# Side-chain replacements in a nanobody against a Pseudomonas winged helix protein

The target was a winged helix-turn-helix domain-containing protein from Pseudomonas.

Target sequence: MTTTIQSSSSSAQRARLLARLQLGPIDTLTARRELNILMPAARIKELKERGNPISKQSISMTDEQGRTHHGIALYYLTQTGE

Starting nanobody, numbered sequentially along the chain: EVQLVESGGGVVQPGGSLRLSCAASGFTISDYDLYWYRQAAGIERELIATIRNDGTVAYVDSVKGRFTISRDNSENTMYLQMNSLRAEDTGLYYCARSRMLLNGPMYWGQGTLVTVSS

Predicted starting complex, target first:
Amino acid sequence: MTTTIQSSSSSAQRARLLARLQLGPIDTLTARRELNILMPAARIKELKERGNPISKQSISMTDEQGRTHHGIALYYLTQTGE
Amino acid sequence: EVQLVESGGGVVQPGGSLRLSCAASGFTISDYDLYWYRQAAGIERELIATIRNDGTVAYVDSVKGRFTISRDNSENTMYLQMNSLRAEDTGLYYCARSRMLLNGPMYWGQGTLVTVSS
């Protein structure tokens, strides 16, 4: 049983993620932190099934504090402007 | 008007180095996330490196340890230092800027060609 407020619905998460992808690439850490999406990979799969062309890359990220995260999924729309 | 102009591409042997430049005009590069993409023949354009306005840098696994993204805010220019180049790095390299508006275009340069061949 989930006690999460409506923002956790898959439909709401897909809408937030798709809108954000139109501004530029986003990694899974940022998607979790800024978009409140616990399972970004699942939402990306659903968006691709709905016809959105999305590319995935595995990245290493080093933040401004010098911390490096490896194996992070980064997603972006395969075409610009939509 | 926002413009991005890439330079520094050329022909280099495997194991060689190149430094690409992305000169920006119409905006201050430290205010935006910036990207390098590349496109080889028959392959969709792929992101390879990013530098965010907060200084966060990210690299795809295939270039990690070989490529370094940087910027010089006084010259309003982003760079990609490419070392230990391989034939698979051959392609057209684009710099790009994030957009502010959902319906606006992502801004792209025209590309600079890198050819790695013996």

All structures, and the effect of every replacement, were computed rather than measured.

## 1. Y35F

Compared with the starting design, the first incumbent, the Y35F variant was predicted to bind more weakly. Binder Y35, in CDR1, had rested against P25 in a target loop. Phenylalanine keeps the ring and drops only the hydroxyl, yet the variant could not be placed reliably on the target. A polar group may be useful here, although the proline contact alone did not explain why.

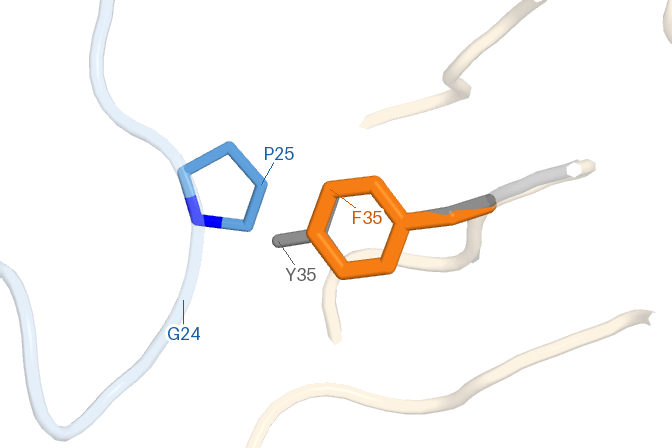
Y35F near target G24 and P25, with the old side chain gray, the new one orange and the target's residues blue. These views use one predicted model apiece and draw its polar contacts as dashes; the discussion ignores those that don't recur across predictions.

## 2. R52Y

With R52Y, the prediction was that binding would be compromised. Binder R52, in CDR2, had hydrogen-bonded to T30 in a target helix while lying close to the target's positively charged R33. Tyrosine removed that pairing of like charges, but no dependable binding arrangement emerged. Arginine's reach and hydrogen bonding were probably worth more than any repulsion cost, and R52 stayed.

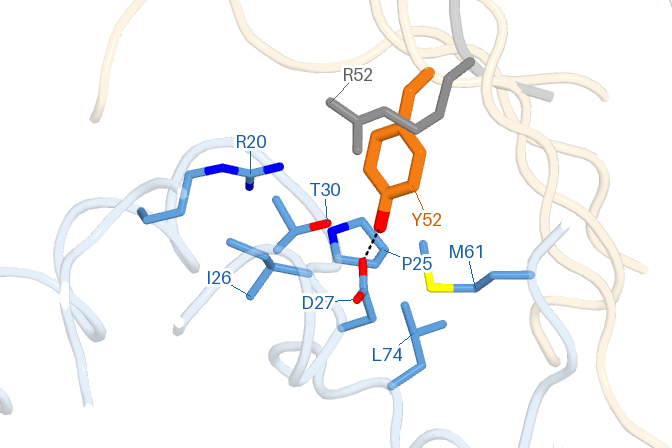
R52Y among target residues including D27, T30 and M61.

## 3. D54N/M106S

The D54N/M106S variant was set against the incumbent, and its predicted binding was inferior. Binder D54, in CDR2, had only grazed target E64, and binder M106, in CDR3, had only grazed target P25. Removing a charge from one and hydrophobic bulk from the other left the complex uncertain. Such faint contacts did not explain the loss, and neither replacement could be blamed alone. Both were dropped.

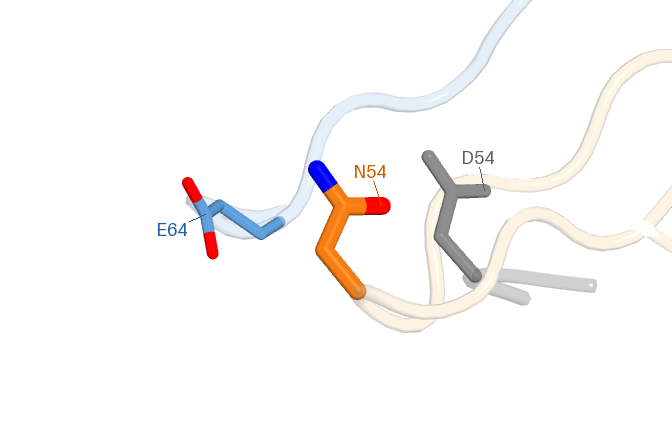
D54N beside target E64.

## 4. P105K

The binder carrying P105K outperformed the incumbent in predicted binding. Neither proline nor lysine at this CDR3 position made a lasting contact with the target, so the contacts offered no direct explanation. Proline restricts the backbone, and releasing that restriction may have let neighboring residues settle more comfortably. This variant became the incumbent, and K105 was carried forward.

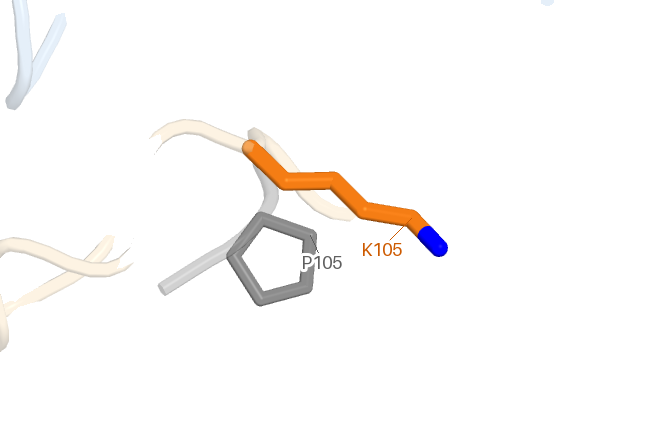
P105K, with no target residue near enough to be drawn.

## 5. A58R

Against the new incumbent, the A58R variant was predicted to bind far more weakly. Binder A58, in CDR2, had tucked its methyl group against I59 and M61 on a target strand. In the starting design its neighbors, V57 and Y59, paired their backbones with that same strand. Such pairing holds two chains close together, so a long, charged arginine probably had little room and unsuitably hydrophobic surroundings. The variant had no convincing placement and was set aside.

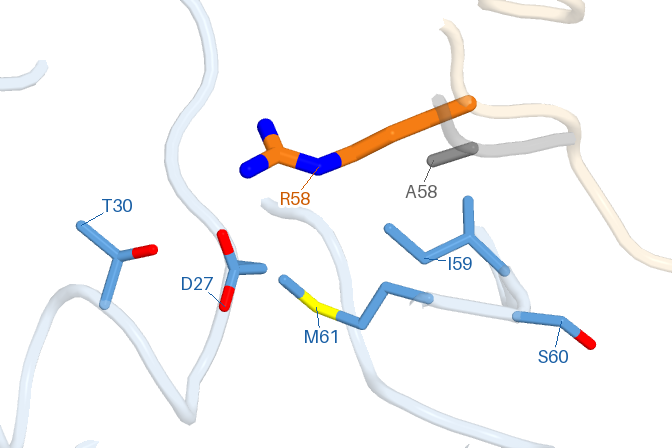
A58R near target I59, S60 and M61.

## 6. Y35W

With Y35W, binding was expected to be severely compromised. Tryptophan still lay against target P25, and binder G104 gained hydrogen bonds through its backbone to target Q22 and Q79. However, the binder's framework lost the packing of E44 on target T78 and of L47 on target P25. The larger ring may have shifted the binder, creating new bonds at the expense of the overall fit. The incumbent kept Y35.

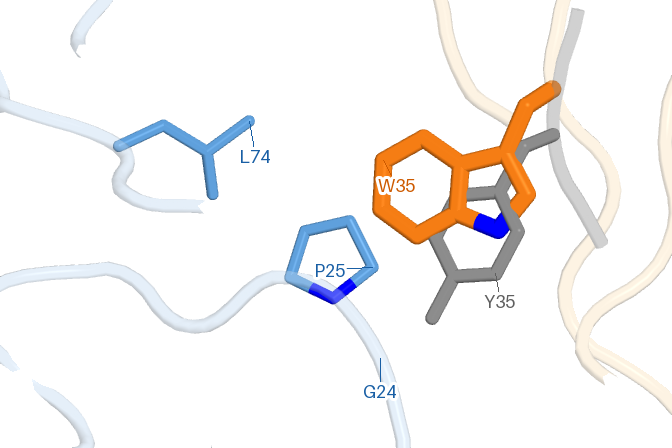
Y35W beside target G24, P25 and L74.

## 7. R52F/A58R

When R52F/A58R was compared with the incumbent, its computed binding was far inferior. Phenylalanine could not supply the hydrogen bond from binder R52 to target T30, and arginine again replaced the small alanine facing target I59 and M61. No trustworthy complex was predicted. Since A58R had been very damaging by itself, this pair said little about R52F alone. Neither replacement was kept.

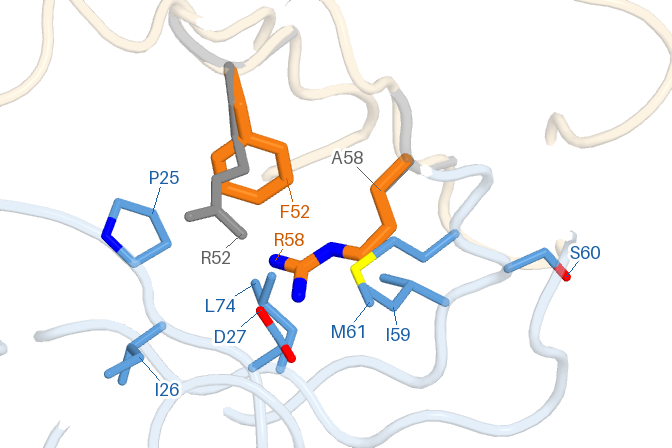
R52F/A58R laid onto the earlier design's pose, near target residues including D27, I59 and M61.

## 8. Y35M/M106H

Carrying Y35M/M106H, the binder fell far short of the incumbent in predicted binding. In the incumbent, binder Y35 and M106 both leaned on target P25. The variant exchanged a ring for a flexible chain at 35 and a hydrophobic chain for a polar ring at 106, and its position on the target became unclear. Disturbing both partners of the proline plausibly caused the loss, though their shares could not be separated. The incumbent stood.

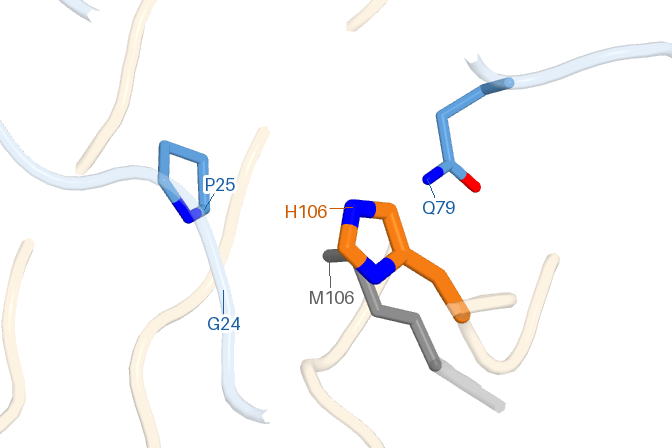
M106H near target G24, P25 and Q79.

## 9. S98Q

The S98Q variant and the incumbent were predicted to bind about equally well. Binder S98, in CDR3, had just brushed L23 in a target helix. The longer glutamine packed against that leucine, and the backbone of binder G104 gained a hydrogen bond to target Q22. The added contacts brought no net benefit, perhaps because holding a flexible, polar side chain in place has its own cost. Serine was retained.

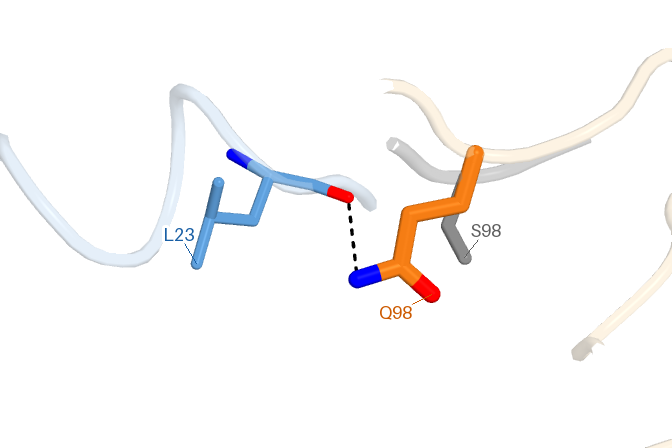
S98Q beside target L23.

## 10. Y35L

With Y35L, the prediction was for greatly impaired binding. Leucine offered target P25 a branched hydrophobic surface in place of tyrosine's flat ring, and the variant found no well-defined position. Proline often stacks favorably on aromatic rings, so the result suggested that hydrophobicity alone was not enough here. The incumbent was unchanged.

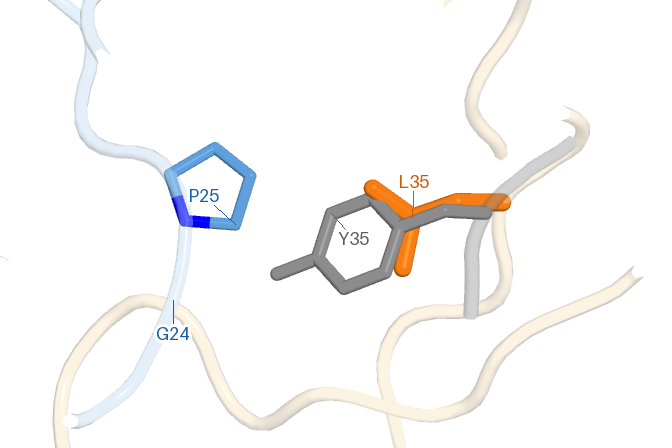
Y35L beside target G24 and P25.

## 11. Y35H/V57I

The Y35H/V57I variant was set against the incumbent, and its predicted binding was superior. Binder H35 preserved the packing on target P25, while I57, in CDR2, preserved valine's backbone hydrogen bond with target T62. Histidine offers a compact ring that is both aromatic and polar, a combination missing from the earlier replacements at 35. Isoleucine, like valine, suits an extended strand. The unchanged contacts did not reveal which replacement helped, and both passed into the new incumbent.

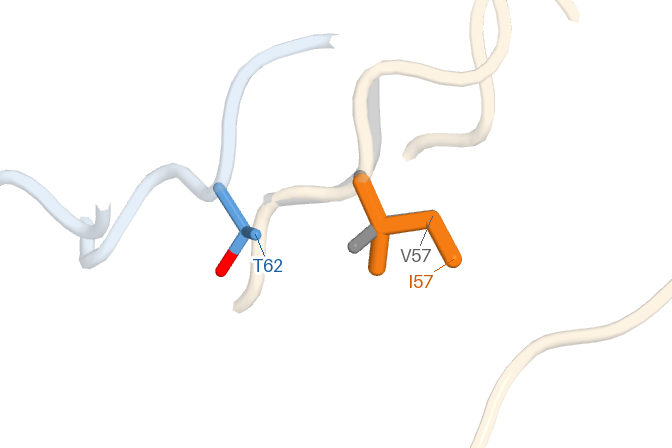
V57I beside target T62.

## 12. R99G

The binder carrying R99G outperformed the incumbent in predicted binding by a wide margin. Binder R99, in CDR3, had formed a backbone-to-backbone hydrogen bond with target L23, and glycine kept it. Elsewhere, binder A58 regained packing on target I59, while binder D61 lost its packing on target S58.

The useful part of position 99 therefore seemed to be its backbone. Glycine has no side chain to accommodate and can adopt backbone angles that strain other residues, either of which may have eased the loop against the target helix. This variant became the incumbent.

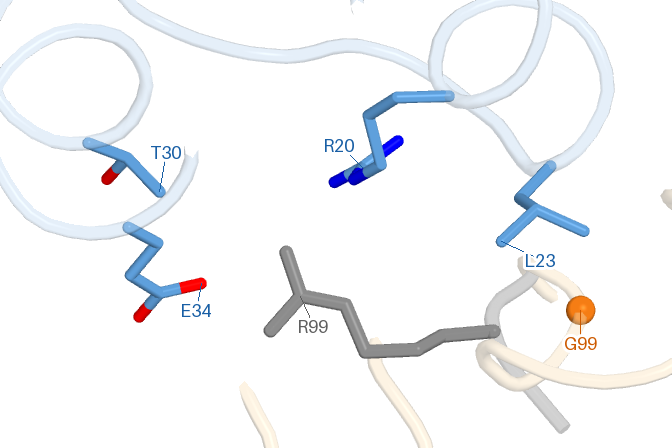
R99G near target R20, L23, T30 and E34.

## 13. G99M

Next to the incumbent, the G99M variant was predicted to bind far more weakly. Methionine kept the backbone bond to target L23 and added packing against it. However, binder S98 lost a hydrogen bond that it made to the L23 backbone in the incumbent, and binder A58 lost contact with target I59. Making room for the side chain apparently disturbed the surrounding fit, so glycine stayed.

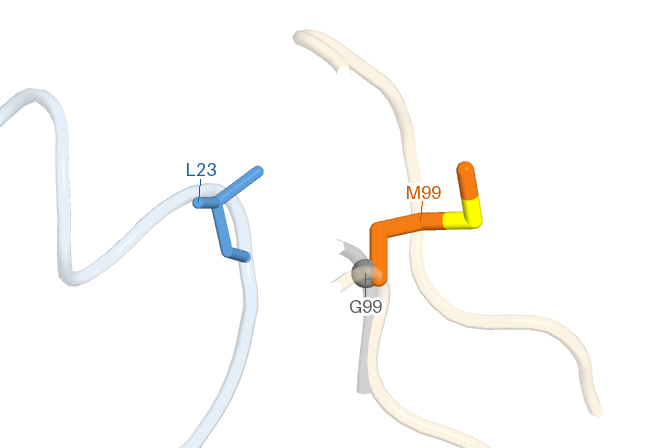
G99M beside target L23.

## 14. G99V

With G99V, binding was expected to suffer badly. Valine also kept the backbone bond and lay against target L23, this time with no contact lost elsewhere. Loss of the binder's S98 hydrogen bond thus could not be the whole explanation at this position. Valine branches close to the backbone and limits its angles, which fitted the idea that the loop needed glycine's freedom or small size. The replacement was discarded.

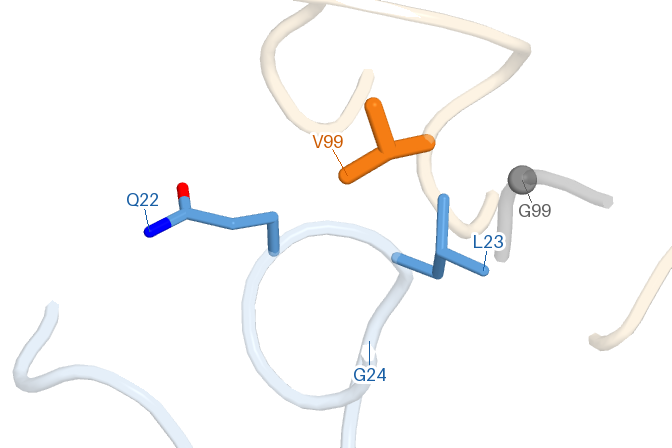
G99V near target Q22, L23 and G24.

## 15. H35M

When H35M was weighed against the incumbent, its modelled binding was inferior. Methionine still touched target P25, but binder S98 lost its hydrogen bond to the backbone of target L23. Because I57 was present in both designs, this comparison isolated an advantage of histidine over methionine, though not over the original tyrosine. The rigid ring may have helped to position CDR3, and H35 was kept.

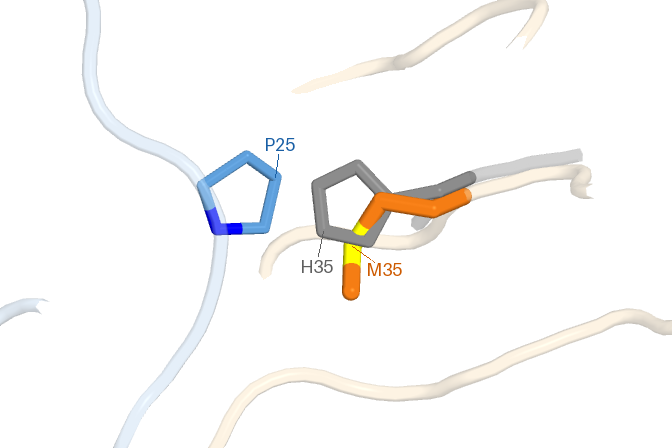
H35M beside target P25.

## 16. G99K

Relative to the incumbent, the G99K variant was predicted to bind much more weakly. Lysine made only glancing contact with target L23, and the backbone hydrogen bond at position 99 disappeared. So did the bond from binder S98 to L23 and the packing of binder A58 on target I59. Like arginine before it, a long, positive side chain seemed poorly suited to this close approach. G99 remained.

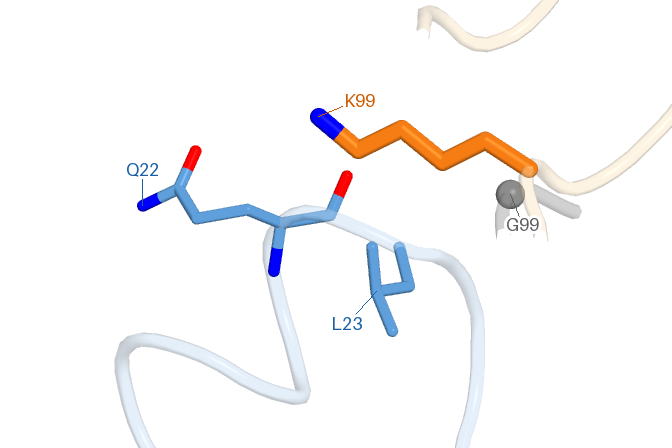
G99K near target Q22 and L23.

## 17. S98T

Compared with the incumbent, the S98T variant had weaker predicted binding. Threonine retains a hydroxyl, but it packed against target L23 instead of hydrogen-bonding to its backbone, and binder A58 lost contact with target I59. The extra methyl group may have turned the hydroxyl away. Glutamine had been tolerated here earlier, but in a design where serine was not making that bond.

Packing of binder D61 on target S58 returned, as it had in variants 13 through 16, so that contact was no sign of a better design. S98 was retained.

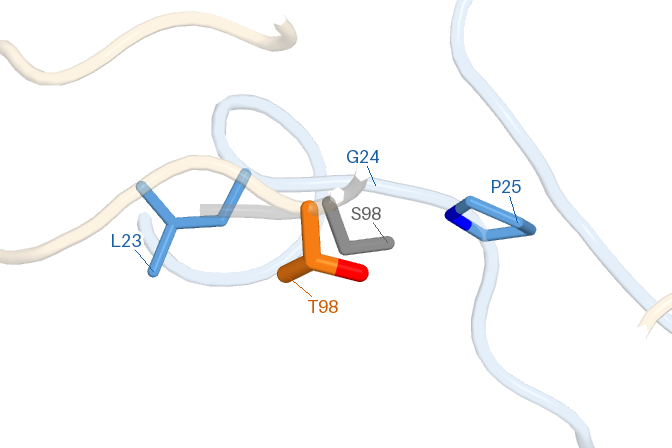
S98T near target L23, G24 and P25.

## What this target wants from a binder

The best design overall was variant 12, which carried Y35H/V57I/R99G/P105K. Its interface was modelled with confidence, and its predicted binding was far better than that of the start.

Final sequence: EVQLVESGGGVVQPGGSLRLSCAASGFTISDYDLHWYRQAAGIERELIATIRNDGTIAYVDSVKGRFTISRDNSENTMYLQMNSLRAEDTGLYYCARSGMLLNGKMYWGQGTLVTVSS

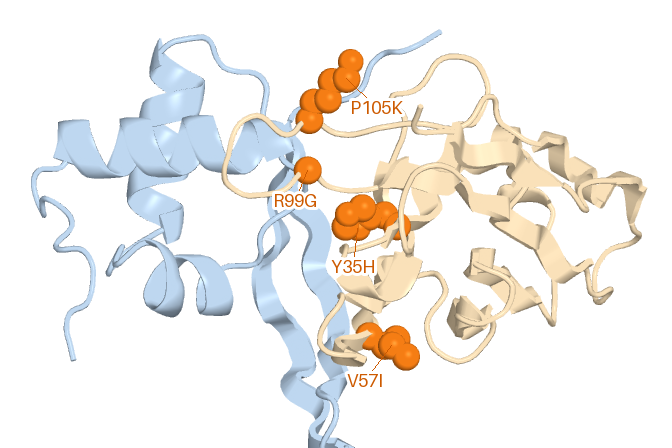
The whole final complex, with the target pale blue, the binder pale orange and the side chains that differ from the start as orange spheres.

Around target L23 and P25, the predictions favored a close fit built from compact residues. They preferred glycine at binder position 99 and serine at 98, both hydrogen-bonded to the L23 backbone, and a polar ring at 35 against P25, with histidine in the best design. Binder M106 added hydrophobic contact with this patch, and lysine was preferred to proline at 105 despite making no steady contact.

Along the target strand, the favored design paired the backbones of binder I57 and Y59 with target T62 and S60, with a small alanine between them facing target I59 and M61. It also kept arginine at 52, which in the final model hydrogen-bonded to target T30 and formed salt bridges with target D27 and E34, plausibly offsetting the nearby R33.

The framework carried much of the remaining interface. Binder Y37 and L47 lay against target Y76, binder E46 and K64 hydrogen-bonded to target Q57 and S60 respectively, and binder R45 and W108 met target Q79. These positions were never varied, so their preferences remained untested.

The predictions argued against adding a side chain at 99, placing threonine at 98 or arginine at 58, and exchanging R52 for an aromatic residue. At 35 they disfavored an oversized ring, a purely hydrophobic ring and side chains with no ring. Across the series, they favored preserving the close approach to the target's backbone over adding side-chain contacts.